A binder to the archaeal small ribosomal subunit protein uS8 faces a chemically mixed site. Arginine and glutamate charges lie among aromatic rings, proline rings and exposed loop backbone, so a single surface must accommodate charged, polar and nonpolar partners. The binder here is a nanobody, and both chains are numbered sequentially rather than by an antibody scheme.

Target sequence: MQHDTLSDALSSINNAARQGKTHAMISPTSDLVKNVLIQLQQLGYIGVFELVEDGQGGKFKVEVKPQINECQPIKPNFAVGNDEFEKWAKRYLPAQGFGEILVTTSQGVMTHSKARKEDVGGKLLGYVY

Starting nanobody: QVQLVESGGGLVQPGGSLRLSCAASGSISRRSSMGWYRQAPGKQRELVAHILRKGAAKYADSVKGRFTISRDNAKNTVYLQMNSLKPEDTAVYYCNERRPPYLSDSGEYIEGYDSWGQGTQVTVSS

A model of the two together, with the target as the first chain:
Amino acid sequence: MQHDTLSDALSSINNAARQGKTHAMISPTSDLVKNVLIQLQQLGYIGVFELVEDGQGGKFKVEVKPQINECQPIKPNFAVGNDEFEKWAKRYLPAQGFGEILVTTSQGVMTHSKARKEDVGGKLLGYVY
Amino acid sequence: QVQLVESGGGLVQPGGSLRLSCAASGSISRRSSMGWYRQAPGKQRELVAHILRKGAAKYADSVKGRFTISRDNAKNTVYLQMNSLKPEDTAVYYCNERRPPYLSDSGEYIEGYDSWGQGTQVTVSS
């Protein structure tokens, strides 16, 4: 694979949802992937996930929920200011009020809605809806 | 890109009901949302309701509790049941399909689009 680990993880979740599967296996793991999974779980797009030991850093087994219509990386990972999130939401999300953009910030991984409220910029990671 | 055809508009008294339909000429992308915007004279077009393929729906605050959006994926049709209509609901109602951009399985960036119907007039006269 020539893409980063997070992009592969989001694509795996999206493919599982598209195929109607109940779980996705994600490897390799990283703190960034874990923190994104936490955000997806808090938003209700995935269920429980657990680290499954395999002797090589483990895999996340992730319960995929049927609510996911799309879960995709954003490429490139644009650096954006706290006042630019709405234009990116309009670009990638299907309508006002649907979905979230995932952002990595100096304060951690969060949704674009929280990043705007916290008055921080960051880099775009992906979107879900 | 499909063609969208609205029906069901008309004149109704306050408190009345109407049901709008929007039929698409072909299959709608699984990535799309479908729904309704409206535009009253001298005002900007505003979101009324949109619904995703899997049924998640959003409503403008001004219509929540009175309007219900639904879709029949087999018929490529979306419906807007409008109850307890008020004079403020008077507008041209436009069906909309919004397909956001996405990365294809091969990694190609595919631009998004909006499709719009011609509009159907809803008039709530006191």

Every structure and binding outcome below comes from computation rather than experiment. Each round alters the parent sequence, meaning the best design so far.

In round 1, the P101L variant is set against the starting nanobody, and its predicted binding is superior. In CDR3, Pro101 rests on target Arg91 and Tyr92, with a backbone hydrogen bond to target Tyr127. Leucine keeps the packing but exchanges that bond for one between its backbone and that of Arg91. A more flexible backbone bearing a nonpolar side chain plausibly fits better. The substitution is kept.

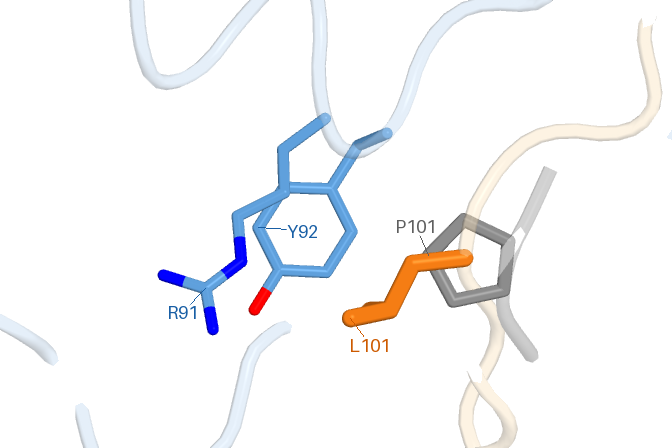
P101L beside target Arg91 and Tyr92, with the old side chain gray, the new one orange and target residues blue. Only one of the repeated predictions is pictured each time, with dashes for its possible hydrogen bonds; the text counts only contacts that most of the models share.

Should the binder carry L52G+L101I, as in round 2, its predicted affinity falls sharply. No reliable bound arrangement emerges. Glycine removes the CDR2 side chain that covers target Asn69, Pro94 and Phe98, while isoleucine puts a branch next to the CDR3 backbone. Either could be responsible, and the parent sequence stands.

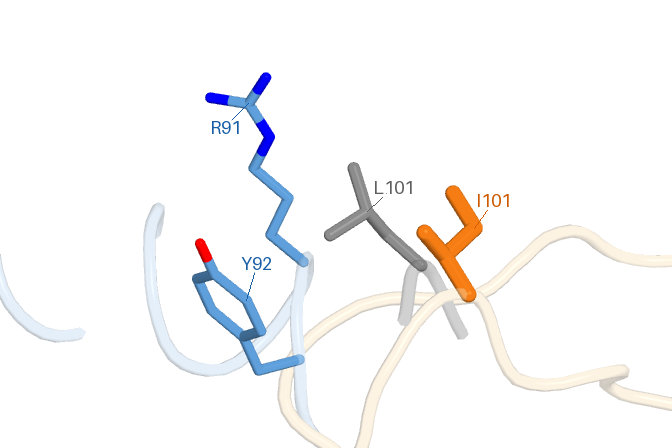
L101I near target Arg91 and Tyr92, with the variant superimposed on the parent pose.

Upon S32N+K58N in round 3, the complex is predicted to form more readily. Position 32 in CDR1 has no steady target contact before or after. In CDR2, Asn58 preserves lysine's packing on target Phe98 and adds a hydrogen bond to the backbone of target Gln96. A shorter, neutral side chain may suit this loop, though the two effects are not separated. Both substitutions are carried forward.

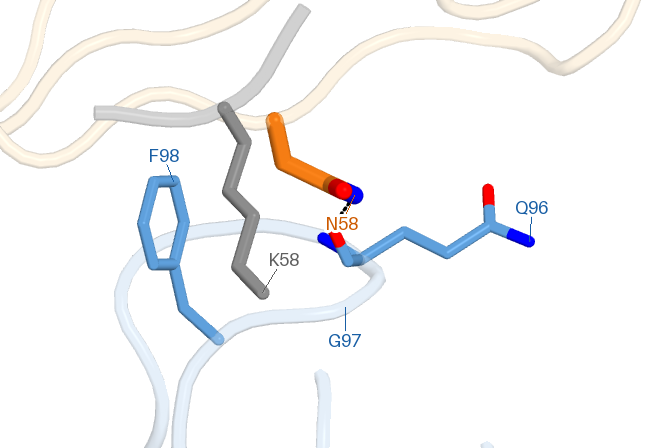
K58N beside target Gln96, Gly97 and Phe98.

In round 4, there is reason to expect that N58K+R98S makes binding much weaker. The binder's Arg98, in CDR3, hydrogen-bonds to the backbone of target Lys90, Leu93 and Pro94, whereas serine only grazes Pro94 and is probably too short. Restoring lysine at 58 also forfeits the bond to target Gln96. The pair is discarded.

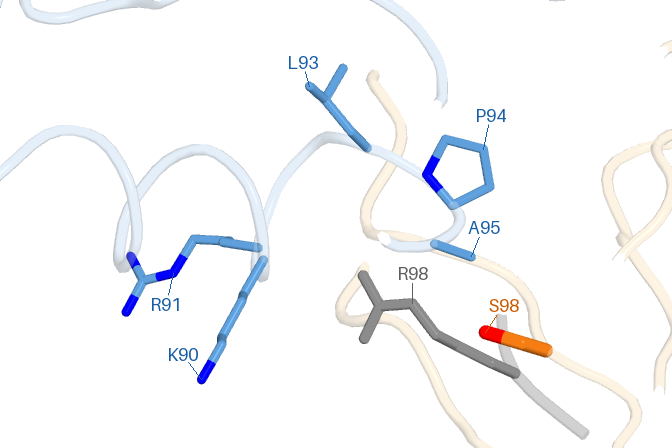
R98S near target Lys90, Leu93 and Pro94.

One would expect the H50F+Y109F variant of round 5 to bind far more weakly than the parent sequence. In CDR2, Phe50 extends histidine's contact with target Ala95 to target Phe98. In CDR3, removing the hydroxyl of Tyr109 eliminates hydrogen bonds to the backbone of target Pro73 and Lys75. Each substitution removes a polar group, but their individual costs are unknown, and neither is retained.

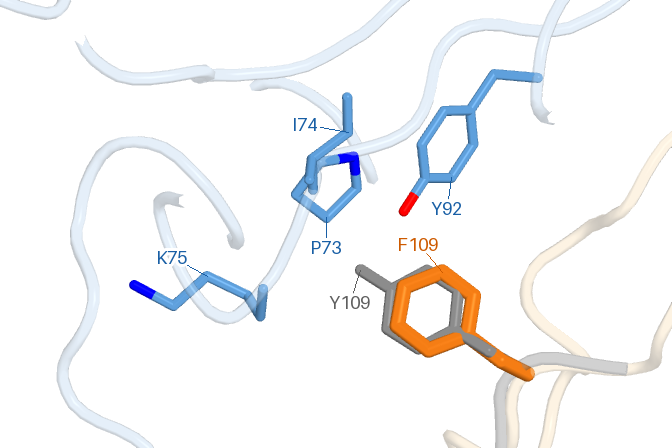
Y109F near target Pro73, Ile74, Lys75 and Tyr92.

Against the target, the N58K+L101P variant of round 6 is predicted to perform worse than the parent sequence. These reversions give up the hydrogen bonds to target Gln96 and Arg91, although Pro101 recovers its bond to target Tyr127. The result agrees with the earlier rounds, and Asn58 and Leu101 stay.

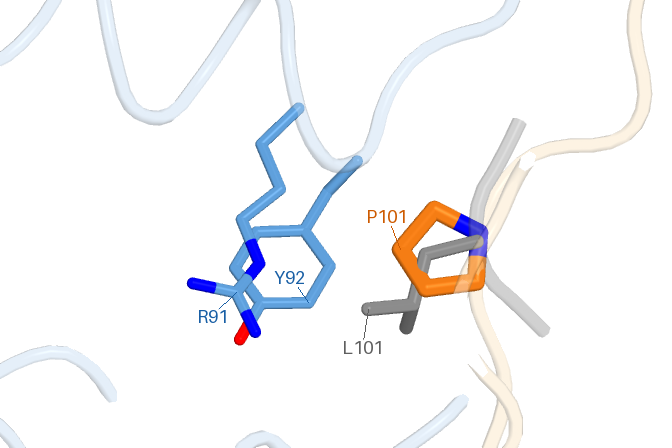
L101P beside target Arg91 and Tyr92.

In round 7, R98Y+L103F is compared with the parent sequence, and its computed binding is far inferior. The variant has no dependable pose. Aromatic rings replace an arginine that reaches the target backbone and a CDR3 leucine lying on target Gln72 and Pro73. Crowding is conceivable at either position, and the pair is dropped.

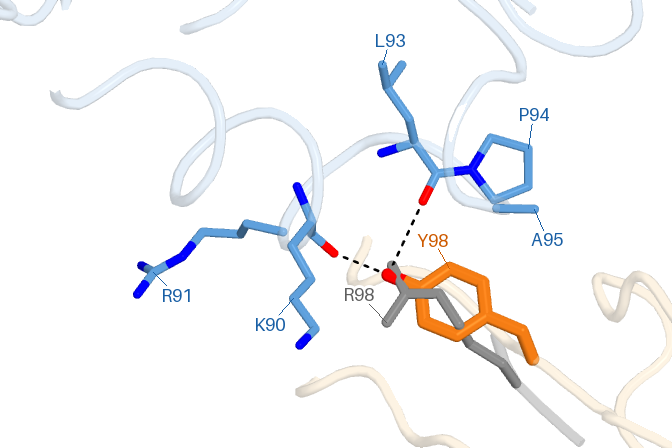
R98Y near target Lys90, Leu93 and Pro94.

With H50W+L103K in round 8, affinity is expected to fall steeply. Trp50 touches target Phe98 as well as Ala95, but Lys103 largely abandons leucine's packing on target Gln72 and Pro73. The binder's Tyr109 also loses hold of target Lys75. As in round 5, a larger ring at 50 adds contact without rescuing the variant, which is set aside.

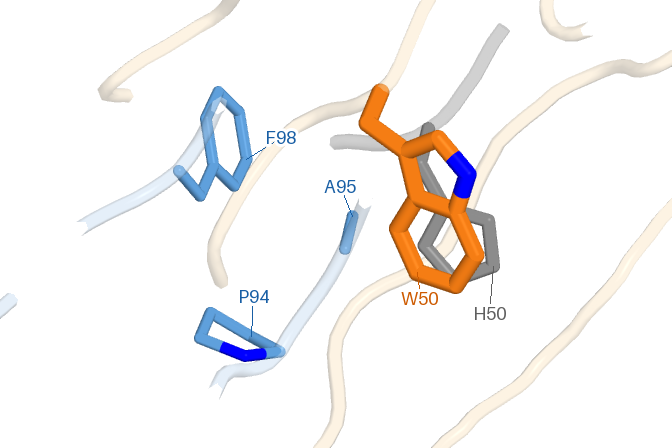
H50W beside target Pro94, Ala95 and Phe98.

Upon A56G+N58W in round 9, the modelled complex forms less readily. Position 56 in CDR2 only brushes target Phe98 with either residue. Trp58 spreads over target Gln96, Gly97 and Phe98 but lacks asparagine's hydrogen bond. Its bulk may be awkward, or glycine may loosen the loop. The parent sequence is unchanged.

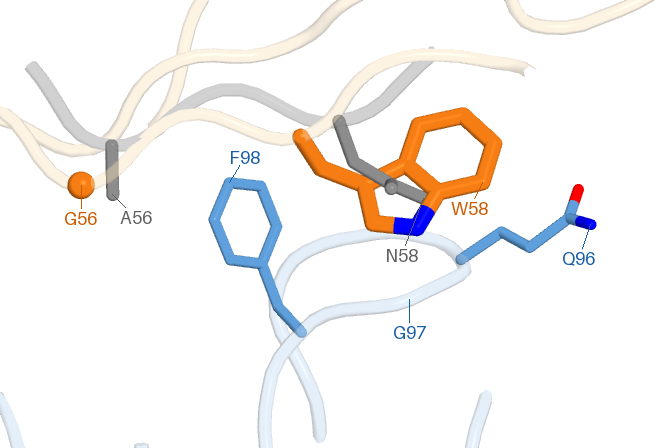
A56G+N58W beside target Gln96, Gly97 and Phe98.

In round 10, there is reason to expect that R31A+S33L makes binding stronger. In CDR1, Arg31 forms a salt bridge with target Glu70 but also approaches the positive target Arg18. Alanine removes both attraction and repulsion and nestles against target Asn69 and Glu70. Leu33 trades serine's hydrogen bond to the backbone of target Pro94 for packing on Pro94 and Phe98. Less repulsion and better nonpolar coverage may both contribute, and the pair joins the parent sequence.

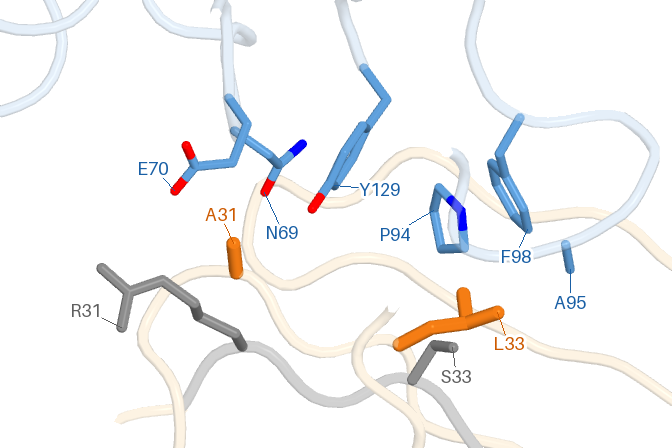
R31A+S33L near target Asn69, Glu70, Pro94 and Phe98.

One would expect the R98H+G112P variant of round 11 to bind more tightly than the parent sequence. By this stage the binder's Arg98 bonds only to the backbone of target Pro94. Histidine keeps that bond and also packs against the proline. The binder's Pro112, like the glycine before it, makes no steady contact but might stiffen CDR3. Tyr109 loses its bonds to target Pro73 and Lys75, so these appear dispensable here. Both substitutions are kept.

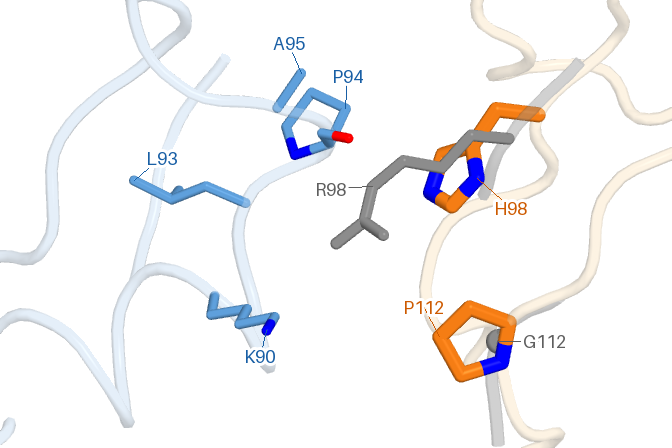
R98H+G112P with target Lys90, Leu93, Pro94 and Ala95.

The R30D+L101E variant of round 12 is predicted to perform far worse than the parent sequence. In CDR1, Asp30 ends a repulsion with target Arg18 but finds no steady partner. Glu101 packs on target Arg91 and Tyr92 and bonds to the Arg91 backbone, yet forms no salt bridge, and the binder's Glu111 loses its own bridge to Arg91. A charge may be costly where leucine sat. The pair is rejected.

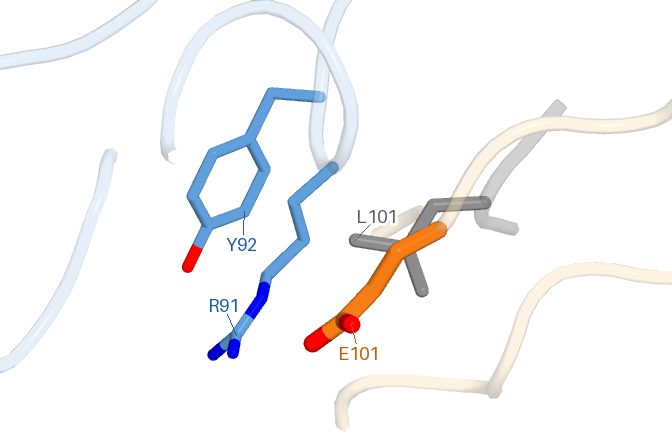
L101E beside target Arg91 and Tyr92.

In round 13, K54P+H98I is set against the parent sequence, and its predicted binding is far inferior. In CDR2, Lys54 hydrogen-bonds with target Pro66 and Asn69 and lies along Gln67 and Asn69. Proline, which cannot donate a hydrogen bond, retains none of this. Ile98 also loses the bond to target Pro94 and most of the packing. New bonds from the binder's Arg30 evidently do not compensate, so neither substitution is kept.

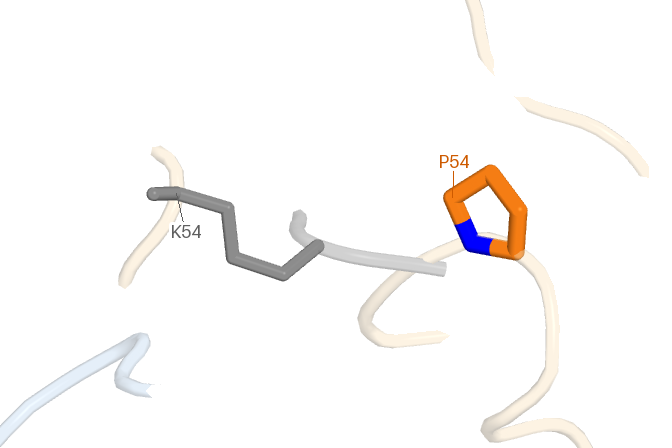
K54P with the parent binder superimposed on the new pose and no target residue near enough to draw.

Should the binder carry L33I+L101R, as in round 14, its computed affinity drops markedly. Ile33 touches the same target rings as leucine, although the binder's Leu52 and His98 slip off target Pro94. Arg101 leaves target Tyr92 and brings positive charge close to target Arg91, which loses its salt bridge with the binder's Glu111. Repulsion is a likely contributor, and both leucines remain.

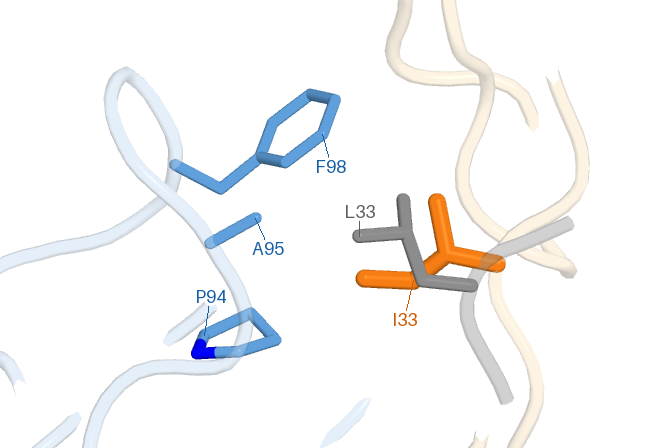
L33I beside target Pro94, Ala95 and Phe98.

Upon N58L in round 15, the complex is predicted to form about as readily as before. Leucine gives up the hydrogen bond to target Gln96 while packing on target Gly97 and Phe98. That bond therefore seems replaceable, and moderate size without charge may matter more. With no clear gain, Asn58 stays.

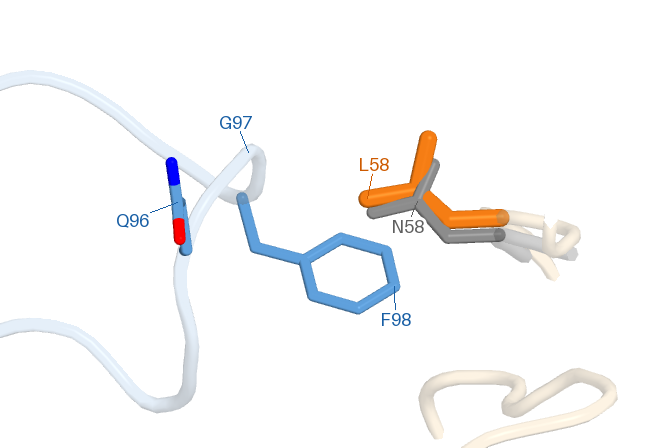
N58L beside target Gln96, Gly97 and Phe98.

In round 16, there is reason to expect that L33Y+K54H makes binding much weaker. No credible pose is obtained. Tyrosine may be too large for leucine's place on target Pro94 and Phe98, and histidine may lack lysine's reach toward target Pro66, but contacts cannot settle the matter. The pair is discarded.

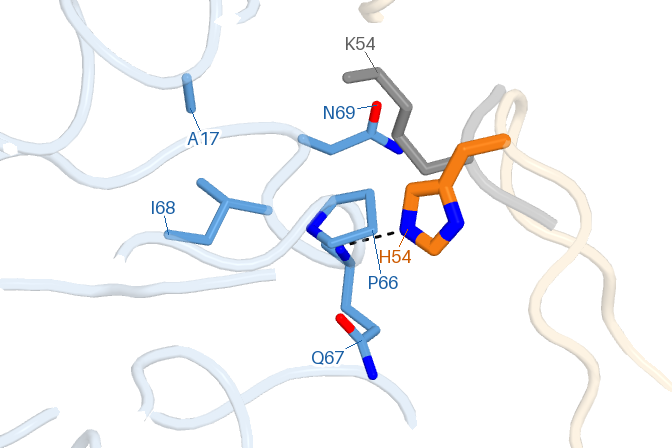
K54H near target Pro66, Gln67, Ile68 and Asn69.

The best design is thus the product of round 11, carrying R31A+S32N+S33L+K58N+R98H+L101P's reverse, P101L, and G112P. It has a confidently modelled interface and is predicted to bind far better than the starting nanobody.

Final nanobody: QVQLVESGGGLVQPGGSLRLSCAASGSISRANLMGWYRQAPGKQRELVAHILRKGAANYADSVKGRFTISRDNAKNTVYLQMNSLKPEDTAVYYCNEHRPLYLSDSGEYIEPYDSWGQGTQVTVSS

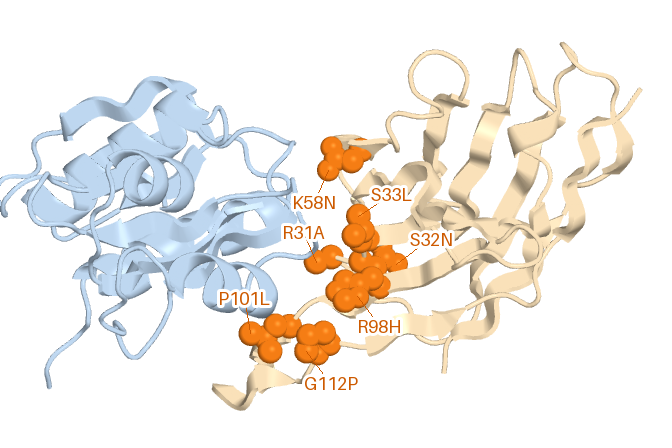
The whole final complex, with the target pale blue, the binder pale orange and side chains that differ from the start as orange spheres.

The predictions favor covering target Pro94 and Phe98 with leucines at binder positions 33 and 52, supported by His50, a midsized neutral residue at 58, and a histidine at 98 that both packs and hydrogen-bonds. At target Arg91 and Tyr92, they favor leucine at 101 with Glu111 supplying the countercharge. Along target Pro66 to Gln72, the preferred binder has a small Ala31, a long, hydrogen-bonding Lys54 and a nonpolar Leu103. Features to avoid include charge at 101, larger aromatic rings at 33, 50, 58, 98 or 103, and loss of the side-chain contacts at 52, 54 or 98. These cautions come from paired substitutions, so each identifies a risk rather than an isolated cause.